Student: The target is the bacterial RNA-binding protein KhpA: MSDLLVYMAKSLVNNPDEVNVKKTERGNTVIFELSVAPDDMGKIIGKNGKRAQAIRSIMKAKYLKTGKRVVVDIVG

The starting binder is a nanobody: QVQLVESGGGMVQPGGSLRLSCAASGFTSSLKSLSWVRRAPGKGPEWVSTIRFSDGRISYAESVEGRFTISRDNAKNTLYLQMNSLKPEDTALYYCAKHTIVVDDDGLFYWGQGTQVTVSS

The two are predicted to dock like this:
Amino acid sequence: MSDLLVYMAKSLVNNPDEVNVKKTERGNTVIFELSVAPDDMGKIIGKNGKRAQAIRSIMKAKYLKTGKRVVVDIVG
Amino acid sequence: QVQLVESGGGMVQPGGSLRLSCAASGFTSSLKSLSWVRRAPGKGPEWVSTIRFSDGRISYAESVEGRFTISRDNAKNTLYLQMNSLKPEDTALYYCAKHTIVVDDDGLFYWGQGTQVTVSS
């Protein structure tokens, strides 16, 4: 699961070597903390939040059959 | 837990200046970075600026670079955004944010109430 988030983030940013994901599981929730370079924050969000919404949709679809709740936190 | 409260918004004429504040409280030693994000009327979120605390690296959106300055006061756990040469296009609700995407059924961003900046003649 974190491999997918890493691949998506690296394809969107100017600083792919600064992309990192930390996964934490708490009960039925999986938390992904995605770190990107500060100047890549805008690229992850995208115009009017559309890239962030797309990431949300893909991660939600991937986790549907697991029944777990997915949280993605993006930090610079 | 960390709580973030924005303040300092207001009405200003084009060319004017404002300084926004973001007061952090709670377990603030865990903060790695903070960002300013804004939402103009009828538009989605737009990233404005980020500061990474480990090395002090700062970045700005192209639309504000040269006019806005992000800074922080480590002693007070306070983040600032100095906004100079303000334009009507800067009119927006401004948020101080630790993170920008939540993936759950509600589709929520974690940003709170924000502080309103209005630039008009």

How does it sit?

Tutor: All structures and binding outcomes here are computed, not measured. Numbering is sequential along each chain, without an antibody scheme.

In CDR3, Ile101 and Val103 lie against the target's helix and strand residues, including Ala52, Met59, Val70 and Ile74, while Asp104 forms a salt bridge with target Arg69. In CDR2, Arg52 and Arg57 pair with target Glu18, and Arg57 also with Asp39. Ser33 in CDR1 hydrogen-bonds to the backbone of target Gly76, and framework Trp47 covers target Met41 and Gly42.

Student: What does mutating the binder's threonine 100 to isoleucine do?

Tutor: It is predicted to strengthen binding. This CDR3 threonine has no stable contact, whereas isoleucine meets target Met41 and Ile45 and makes a backbone hydrogen bond with Ile74. A nonpolar side chain probably suits that hydrophobic patch. This becomes the best design so far, on which new variants build.

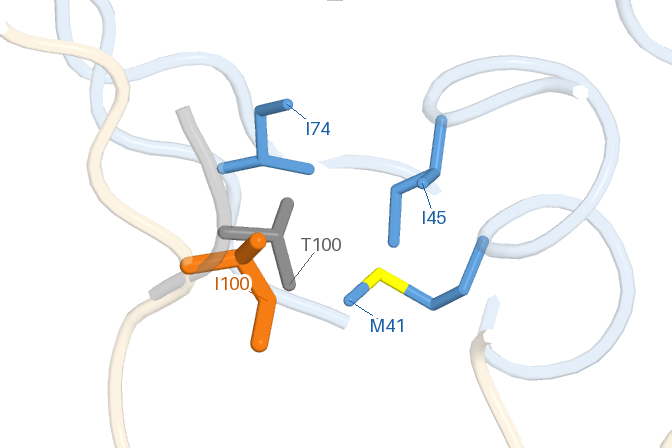
Threonine 100 (gray) to isoleucine (orange), with target Met41, Ile45 and Ile74 in blue. These views use one predicted model apiece and draw its polar contacts as dashes; the discussion ignores those that don't recur across predictions.

Student: And serine 33 to aspartate, in CDR1?

Tutor: That is expected to hurt, so serine stays. The hydrogen bond to target Gly76 disappears, and aspartate only grazes Val75, apparently a poor exchange.

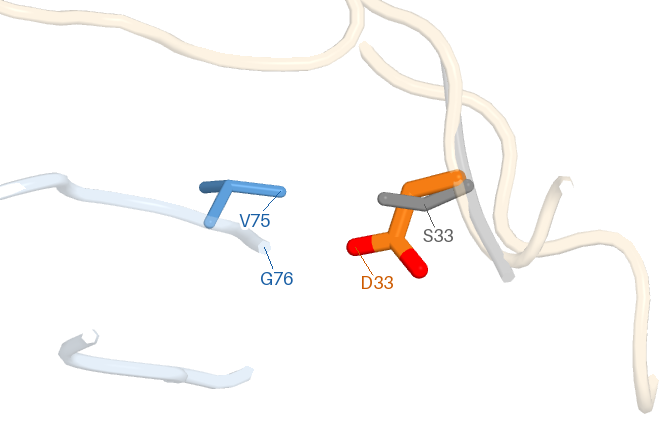
Serine 33 to aspartate, with target Val75 and Gly76.

Student: What about aspartate 104 to glutamate, in CDR3?

Tutor: The calculation favors it, and it is kept. Aspartate at this stage hydrogen-bonds through its backbone to target Arg56, which the longer glutamate merely brushes. These contacts don't explain the gain.

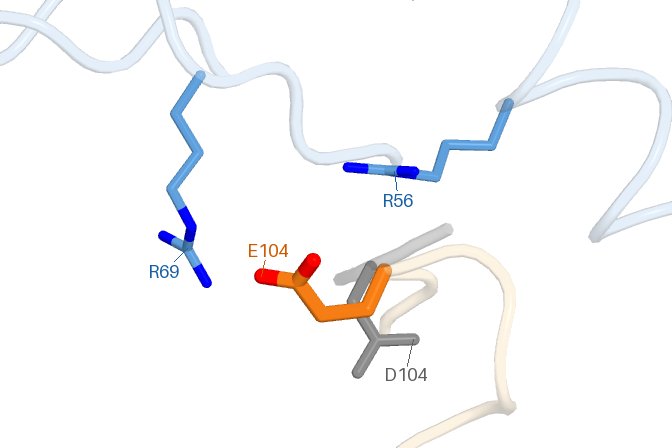
Aspartate 104 to glutamate, with target Arg56 and Arg69.

Student: Histidine 99 to phenylalanine, in the same loop?

Tutor: Predicted binding is about unchanged, so histidine stays. The pose shifts: histidine's hydrogen bond to target Asp73 and contact with Val75 give way to a ring nestled among target Met41, Ile44, Ile45, Ala52 and Ile74. Losses elsewhere, including binder Arg52's salt bridge to target Glu18, may cancel the benefit.

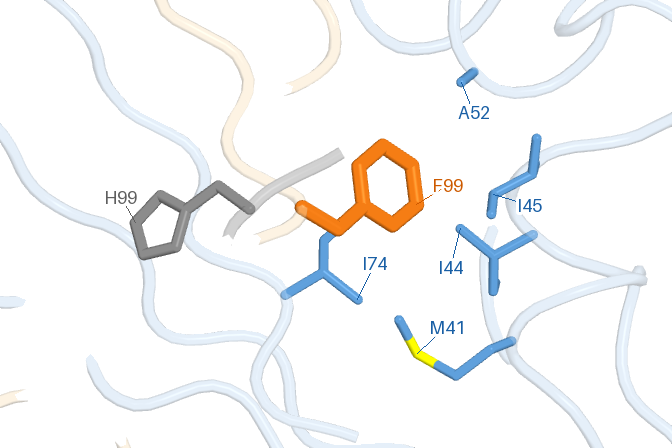
Histidine 99 to phenylalanine, old binder overlaid on the new pose, with target Met41, Ile45 and Ile74.

Student: How does serine 33 to aspartate fare with the binder's Glu104 present?

Tutor: It is predicted to weaken binding greatly and is dropped. Again the hydrogen bond to target Gly76 is lost, leaving only a faint touch there.

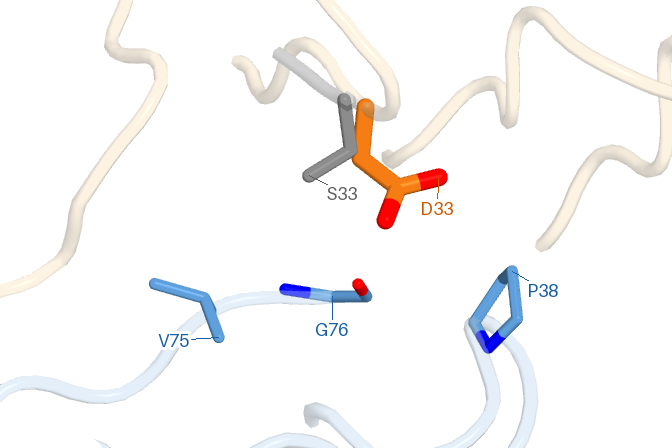
Serine 33 to aspartate, with target Pro38, Val75 and Gly76.

Student: And serine 33 to isoleucine?

Tutor: The calculation disfavors it. Isoleucine rests against target Gly76, but its hydrocarbon side chain cannot replace serine's hydrogen bond, which may be the cost.

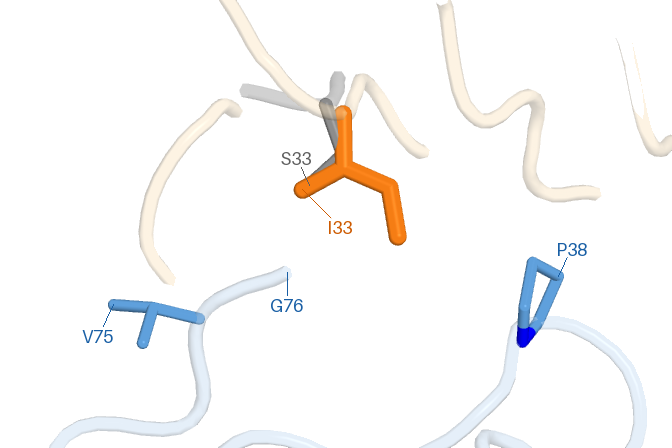
Serine 33 to isoleucine, with target Pro38, Val75 and Gly76.

Student: Suppose a variant combines serine 33 to asparagine, arginine 57 to lysine and valine 102 to tyrosine?

Tutor: Together they are expected to hurt badly. Asparagine keeps the bond to target Gly76. Lysine holds the salt bridge to target Asp39 but loses Glu18, and the bulky CDR3 tyrosine trades target Arg56 for Gln53 and Ile74. No single mutation can be blamed, and none is kept.

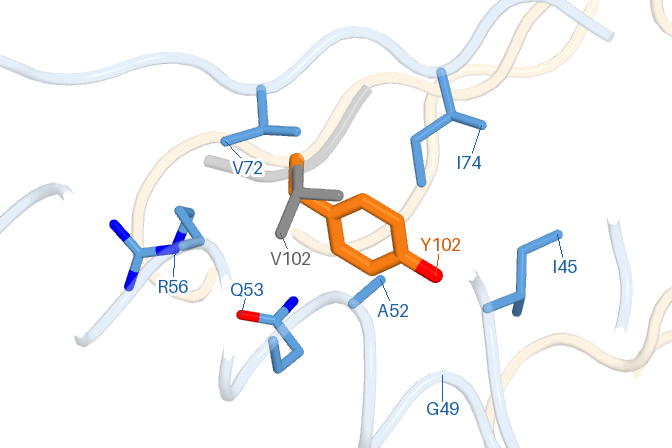
Valine 102 to tyrosine, with target Ala52, Gln53, Arg56 and Ile74.

Student: What of threonine 50 to tryptophan, arginine 57 to tyrosine and isoleucine 100 to methionine?

Tutor: This variant is strongly disfavored, and it cannot be placed reliably on the target. Tyrosine lacks the charge that pairs with target Glu18 and Asp39, and tryptophan might crowd CDR2 against target Pro38 and Met41, but both ideas are conjecture.

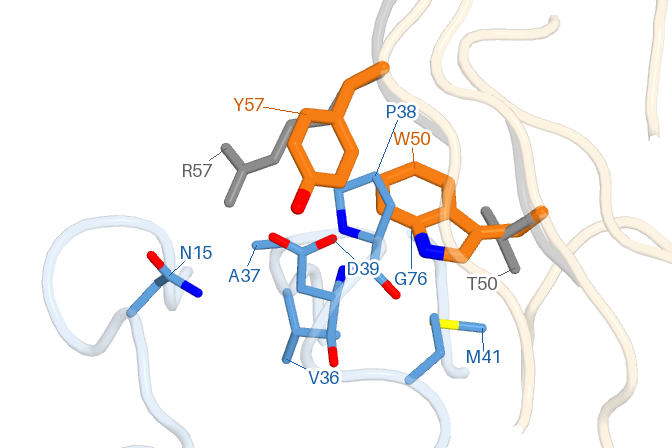
Arginine 57 to tyrosine and threonine 50 to tryptophan, overlaid on the earlier pose, with target Pro38, Asp39 and Met41.

Student: Glutamate 104 to tryptophan?

Tutor: Binding is predicted to weaken sharply, so glutamate stays. Instead of brushing target Arg56, the residue now lies against Lys60 and Arg69. Despite the added contact, these positively charged neighbors may prefer an acid to a large ring.

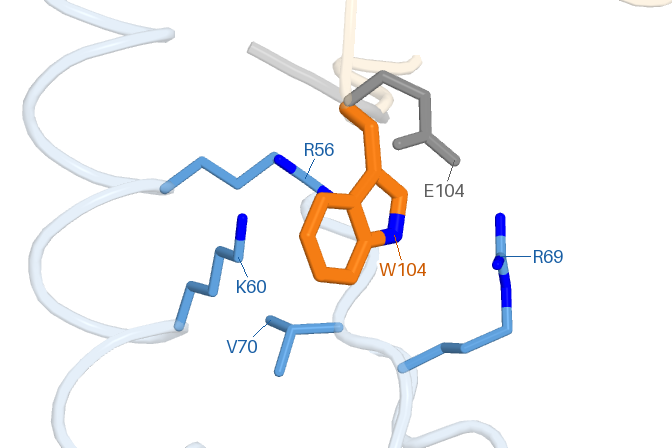
Glutamate 104 to tryptophan, with target Arg56, Lys60 and Arg69.

Student: How about valine 102 to glutamine?

Tutor: That is expected to hurt considerably. Valine sits against target Ala52 and Arg56 and pairs backbones with Val72. Glutamine instead touches target Val71 and hydrogen-bonds to Arg69, suggesting that it disturbs the loop's alignment along the strand.

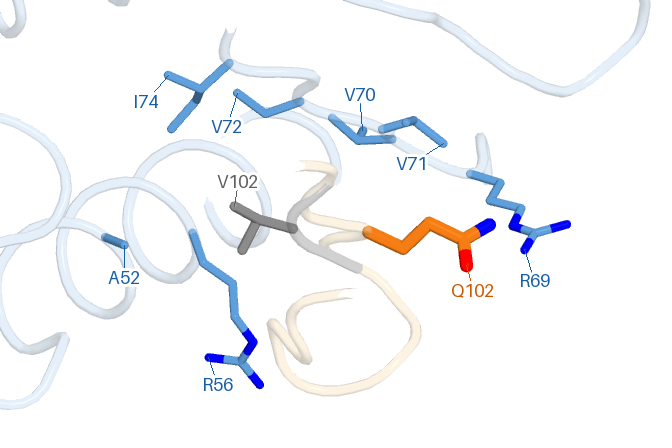
Valine 102 to glutamine, with target Ala52, Arg56, Arg69 and Val72.

Student: And histidine 99 to serine, glutamate 104 to aspartate and aspartate 105 to glutamate, all in CDR3?

Tutor: The calculation is roughly indifferent, so the best design so far stands. Serine preserves the hydrogen bond to target Asp73, and residue 104 still skims target Arg56. Residue 105 loses salt bridges to target Arg56 and Lys60, while binder Phe109 gains contact with target Gly49. Opposing effects could be hidden here.

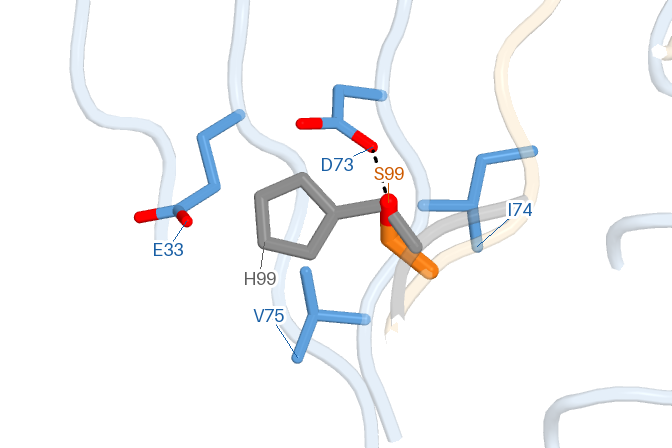
Histidine 99 to serine, with target Asp73 and Val75.

Student: What about serine 59 to arginine, glutamate 104 to threonine and leucine 108 to valine?

Tutor: They are predicted to weaken binding markedly. In CDR2, arginine touches target Pro38 and Asp39 just as serine does. Threonine adds hydrogen bonds to target Arg56 and Val70 but removes a negative charge, and the shorter valine loses leucine's light contacts around target Ala52. Their separate effects are unknown.

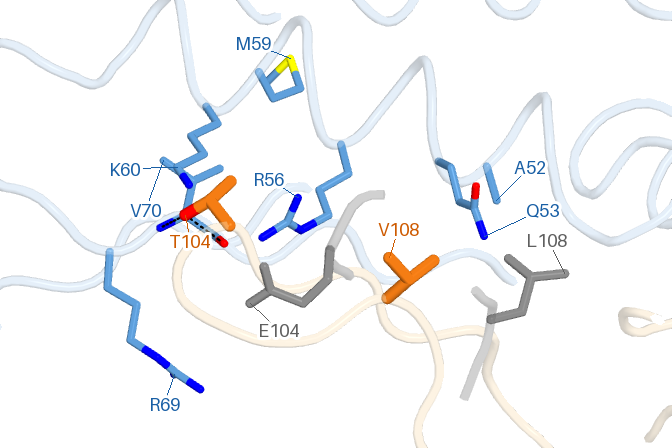
Glutamate 104 to threonine and leucine 108 to valine, old binder overlaid on the new pose, with target Ala52, Arg56 and Val70.

Student: Isoleucine 58 to threonine, in CDR2?

Tutor: The calculation heavily disfavors it, and it is set aside. Isoleucine has no lasting target contact, and threonine scarcely reaches target Asp39, so the interface offers no clear explanation.

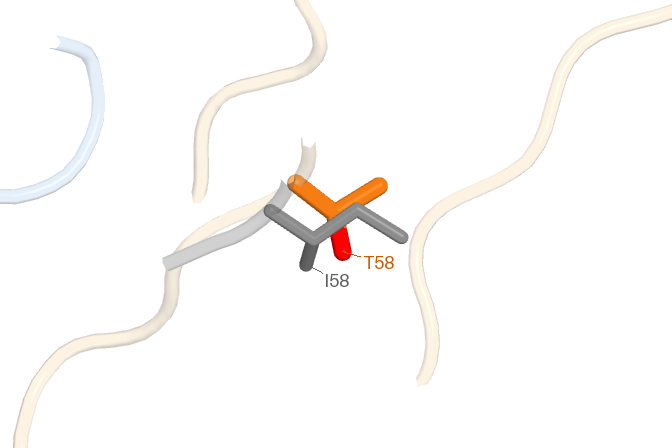
Isoleucine 58 to threonine, with no target residue close enough to draw.

Student: What if serine 33 to aspartate, isoleucine 58 to threonine and histidine 99 to phenylalanine come together?

Tutor: The combination is predicted to strengthen binding and becomes the best design so far, although none of them helps alone. Asp33 now keeps the hydrogen bond to target Gly76, while Thr58 hardly touches the target. Phe99 leaves target Asp73 for the hydrophobic patch and takes over the backbone bond to Ile74 from binder Ile100, which moves off target Met41. Binder Lys32 gains a salt bridge to target Glu33. Perhaps the realigned loop lets the other mutations fit, but the credit belongs to the set.

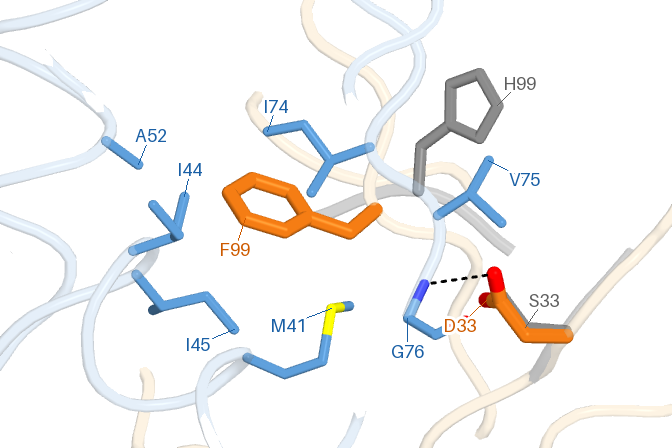
Histidine 99 to phenylalanine and serine 33 to aspartate, old binder overlaid on the new pose, with target Met41, Ile45, Ile74 and Gly76.

Student: From there, lysine 32 to asparagine, in CDR1?

Tutor: It is expected to hurt, so lysine stays. Shorter and neutral, asparagine loses both the salt bridge to target Glu33 and the contact with Val75, suggesting that reach and charge matter.

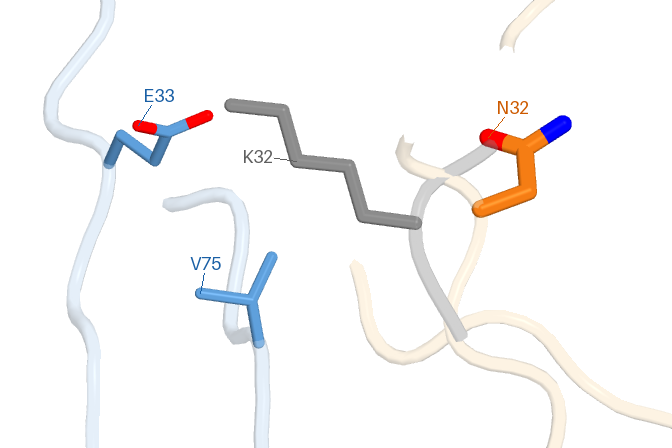
Lysine 32 to asparagine, with target Glu33 and Val75.

Student: Leucine 108 to histidine, in CDR3?

Tutor: Much weaker binding is predicted, with no trustworthy pose. Leucine by now lies against target Gly49, Ala52 and Gln53, a surface that may accommodate a polar ring poorly.

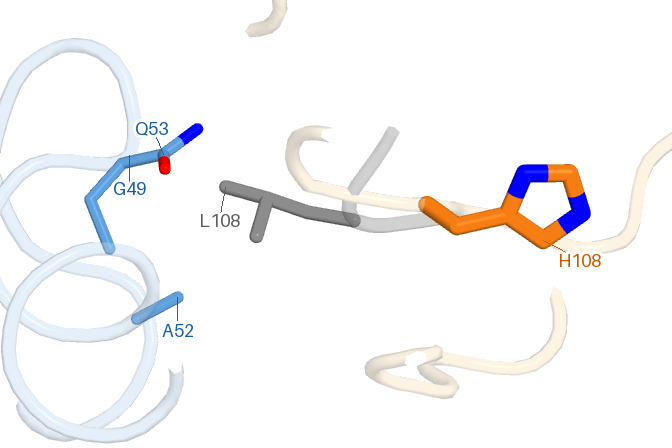
Leucine 108 to histidine, with target Gly49, Ala52 and Gln53.

Student: And arginine 57 to proline, phenylalanine 99 to tyrosine and glutamate 104 to arginine?

Tutor: These are strongly disfavored, and the binder's placement is uncertain. Possible causes include losing the salt bridges to target Glu18 and Asp39, pushing a hydroxyl into the hydrophobic patch, and putting positive charge beside target Arg69.

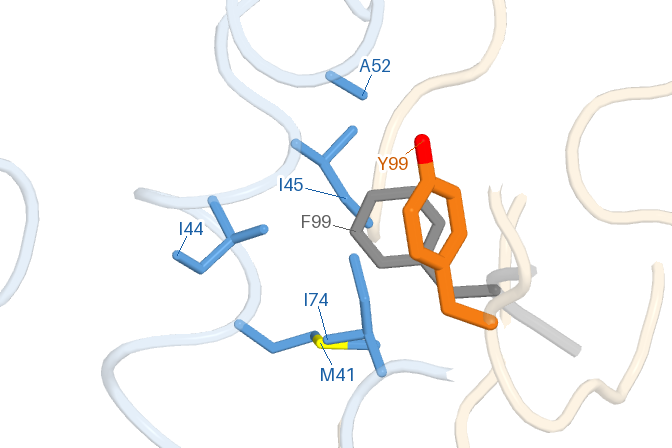
Phenylalanine 99 to tyrosine, with target Met41, Ile44, Ile45 and Ile74.

Student: What does aspartate 33 to histidine do?

Tutor: It is expected to hurt greatly. The hydrogen bond moves from target Gly76 to the backbone of Ile74, and binder Lys98 loses its own bond there. The larger ring may displace that lysine.

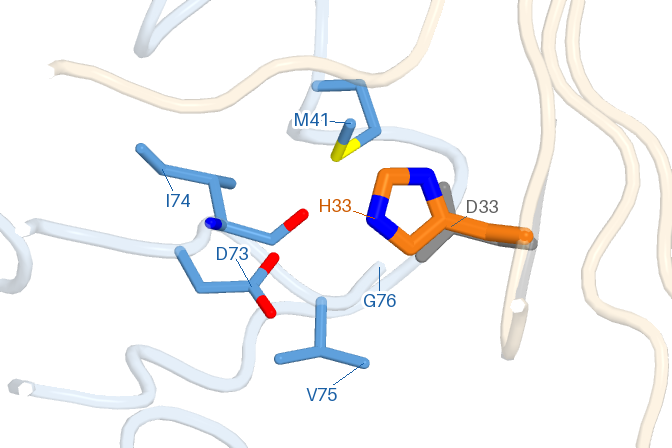
Aspartate 33 to histidine, with target Ile74, Val75 and Gly76.

Student: And isoleucine 101 to alanine, in CDR3?

Tutor: That is predicted to weaken binding substantially. Alanine retains the backbone bond to target Val72 and contact with Arg56 but no longer reaches Ile74, and binder Phe99 loses target Ile44. Backbone pairing seems insufficient without nonpolar bulk.

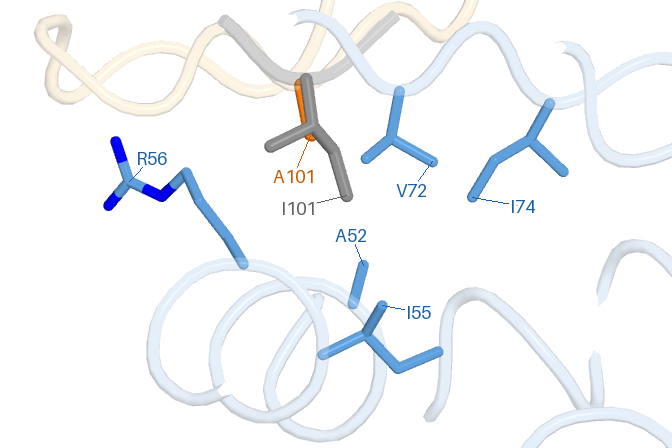
Isoleucine 101 to alanine, with target Arg56, Val72 and Ile74.

Student: Which design is best overall?

Tutor: The one carrying Asp33, Thr58, Phe99, Ile100 and Glu104, with a confidently modelled interface and far better predicted binding than the start: QVQLVESGGGMVQPGGSLRLSCAASGFTSSLKDLSWVRRAPGKGPEWVSTIRFSDGRTSYAESVEGRFTISRDNAKNTLYLQMNSLKPEDTALYYCAKFIIVVEDDGLFYWGQGTQVTVSS

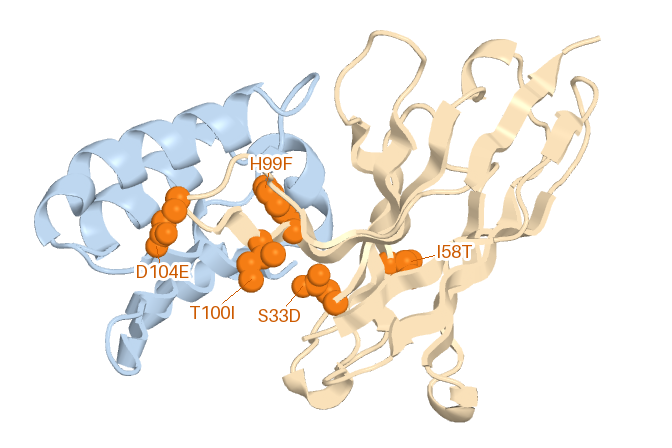
The final complex, with the target pale blue, the binder pale orange and mutated side chains as orange spheres.

Student: So what does this target want from a binder?

Tutor: The predictions favor a CDR3 that pairs its backbone with the target strand at Val70, Val72 and Ile74 and covers the neighboring surface with nonpolar side chains: Phe99, Ile101, Val103 and Leu108. Around that core they favor complementary charges, with Lys32 facing target Glu33, Arg57 facing target Glu18 and Asp39, and Glu104 and Asp106 near target Arg69 and Arg56. Binder position 33 does best with a small polar residue bonded to target Gly76.

They disfavor shrinking binder residue 101, putting glutamine at 102 or histidine at 108, and adding bulky rings at 33 or 104. Asp33 and Thr58 are favored only together with Phe99, so mutations are best judged in combination as well as alone.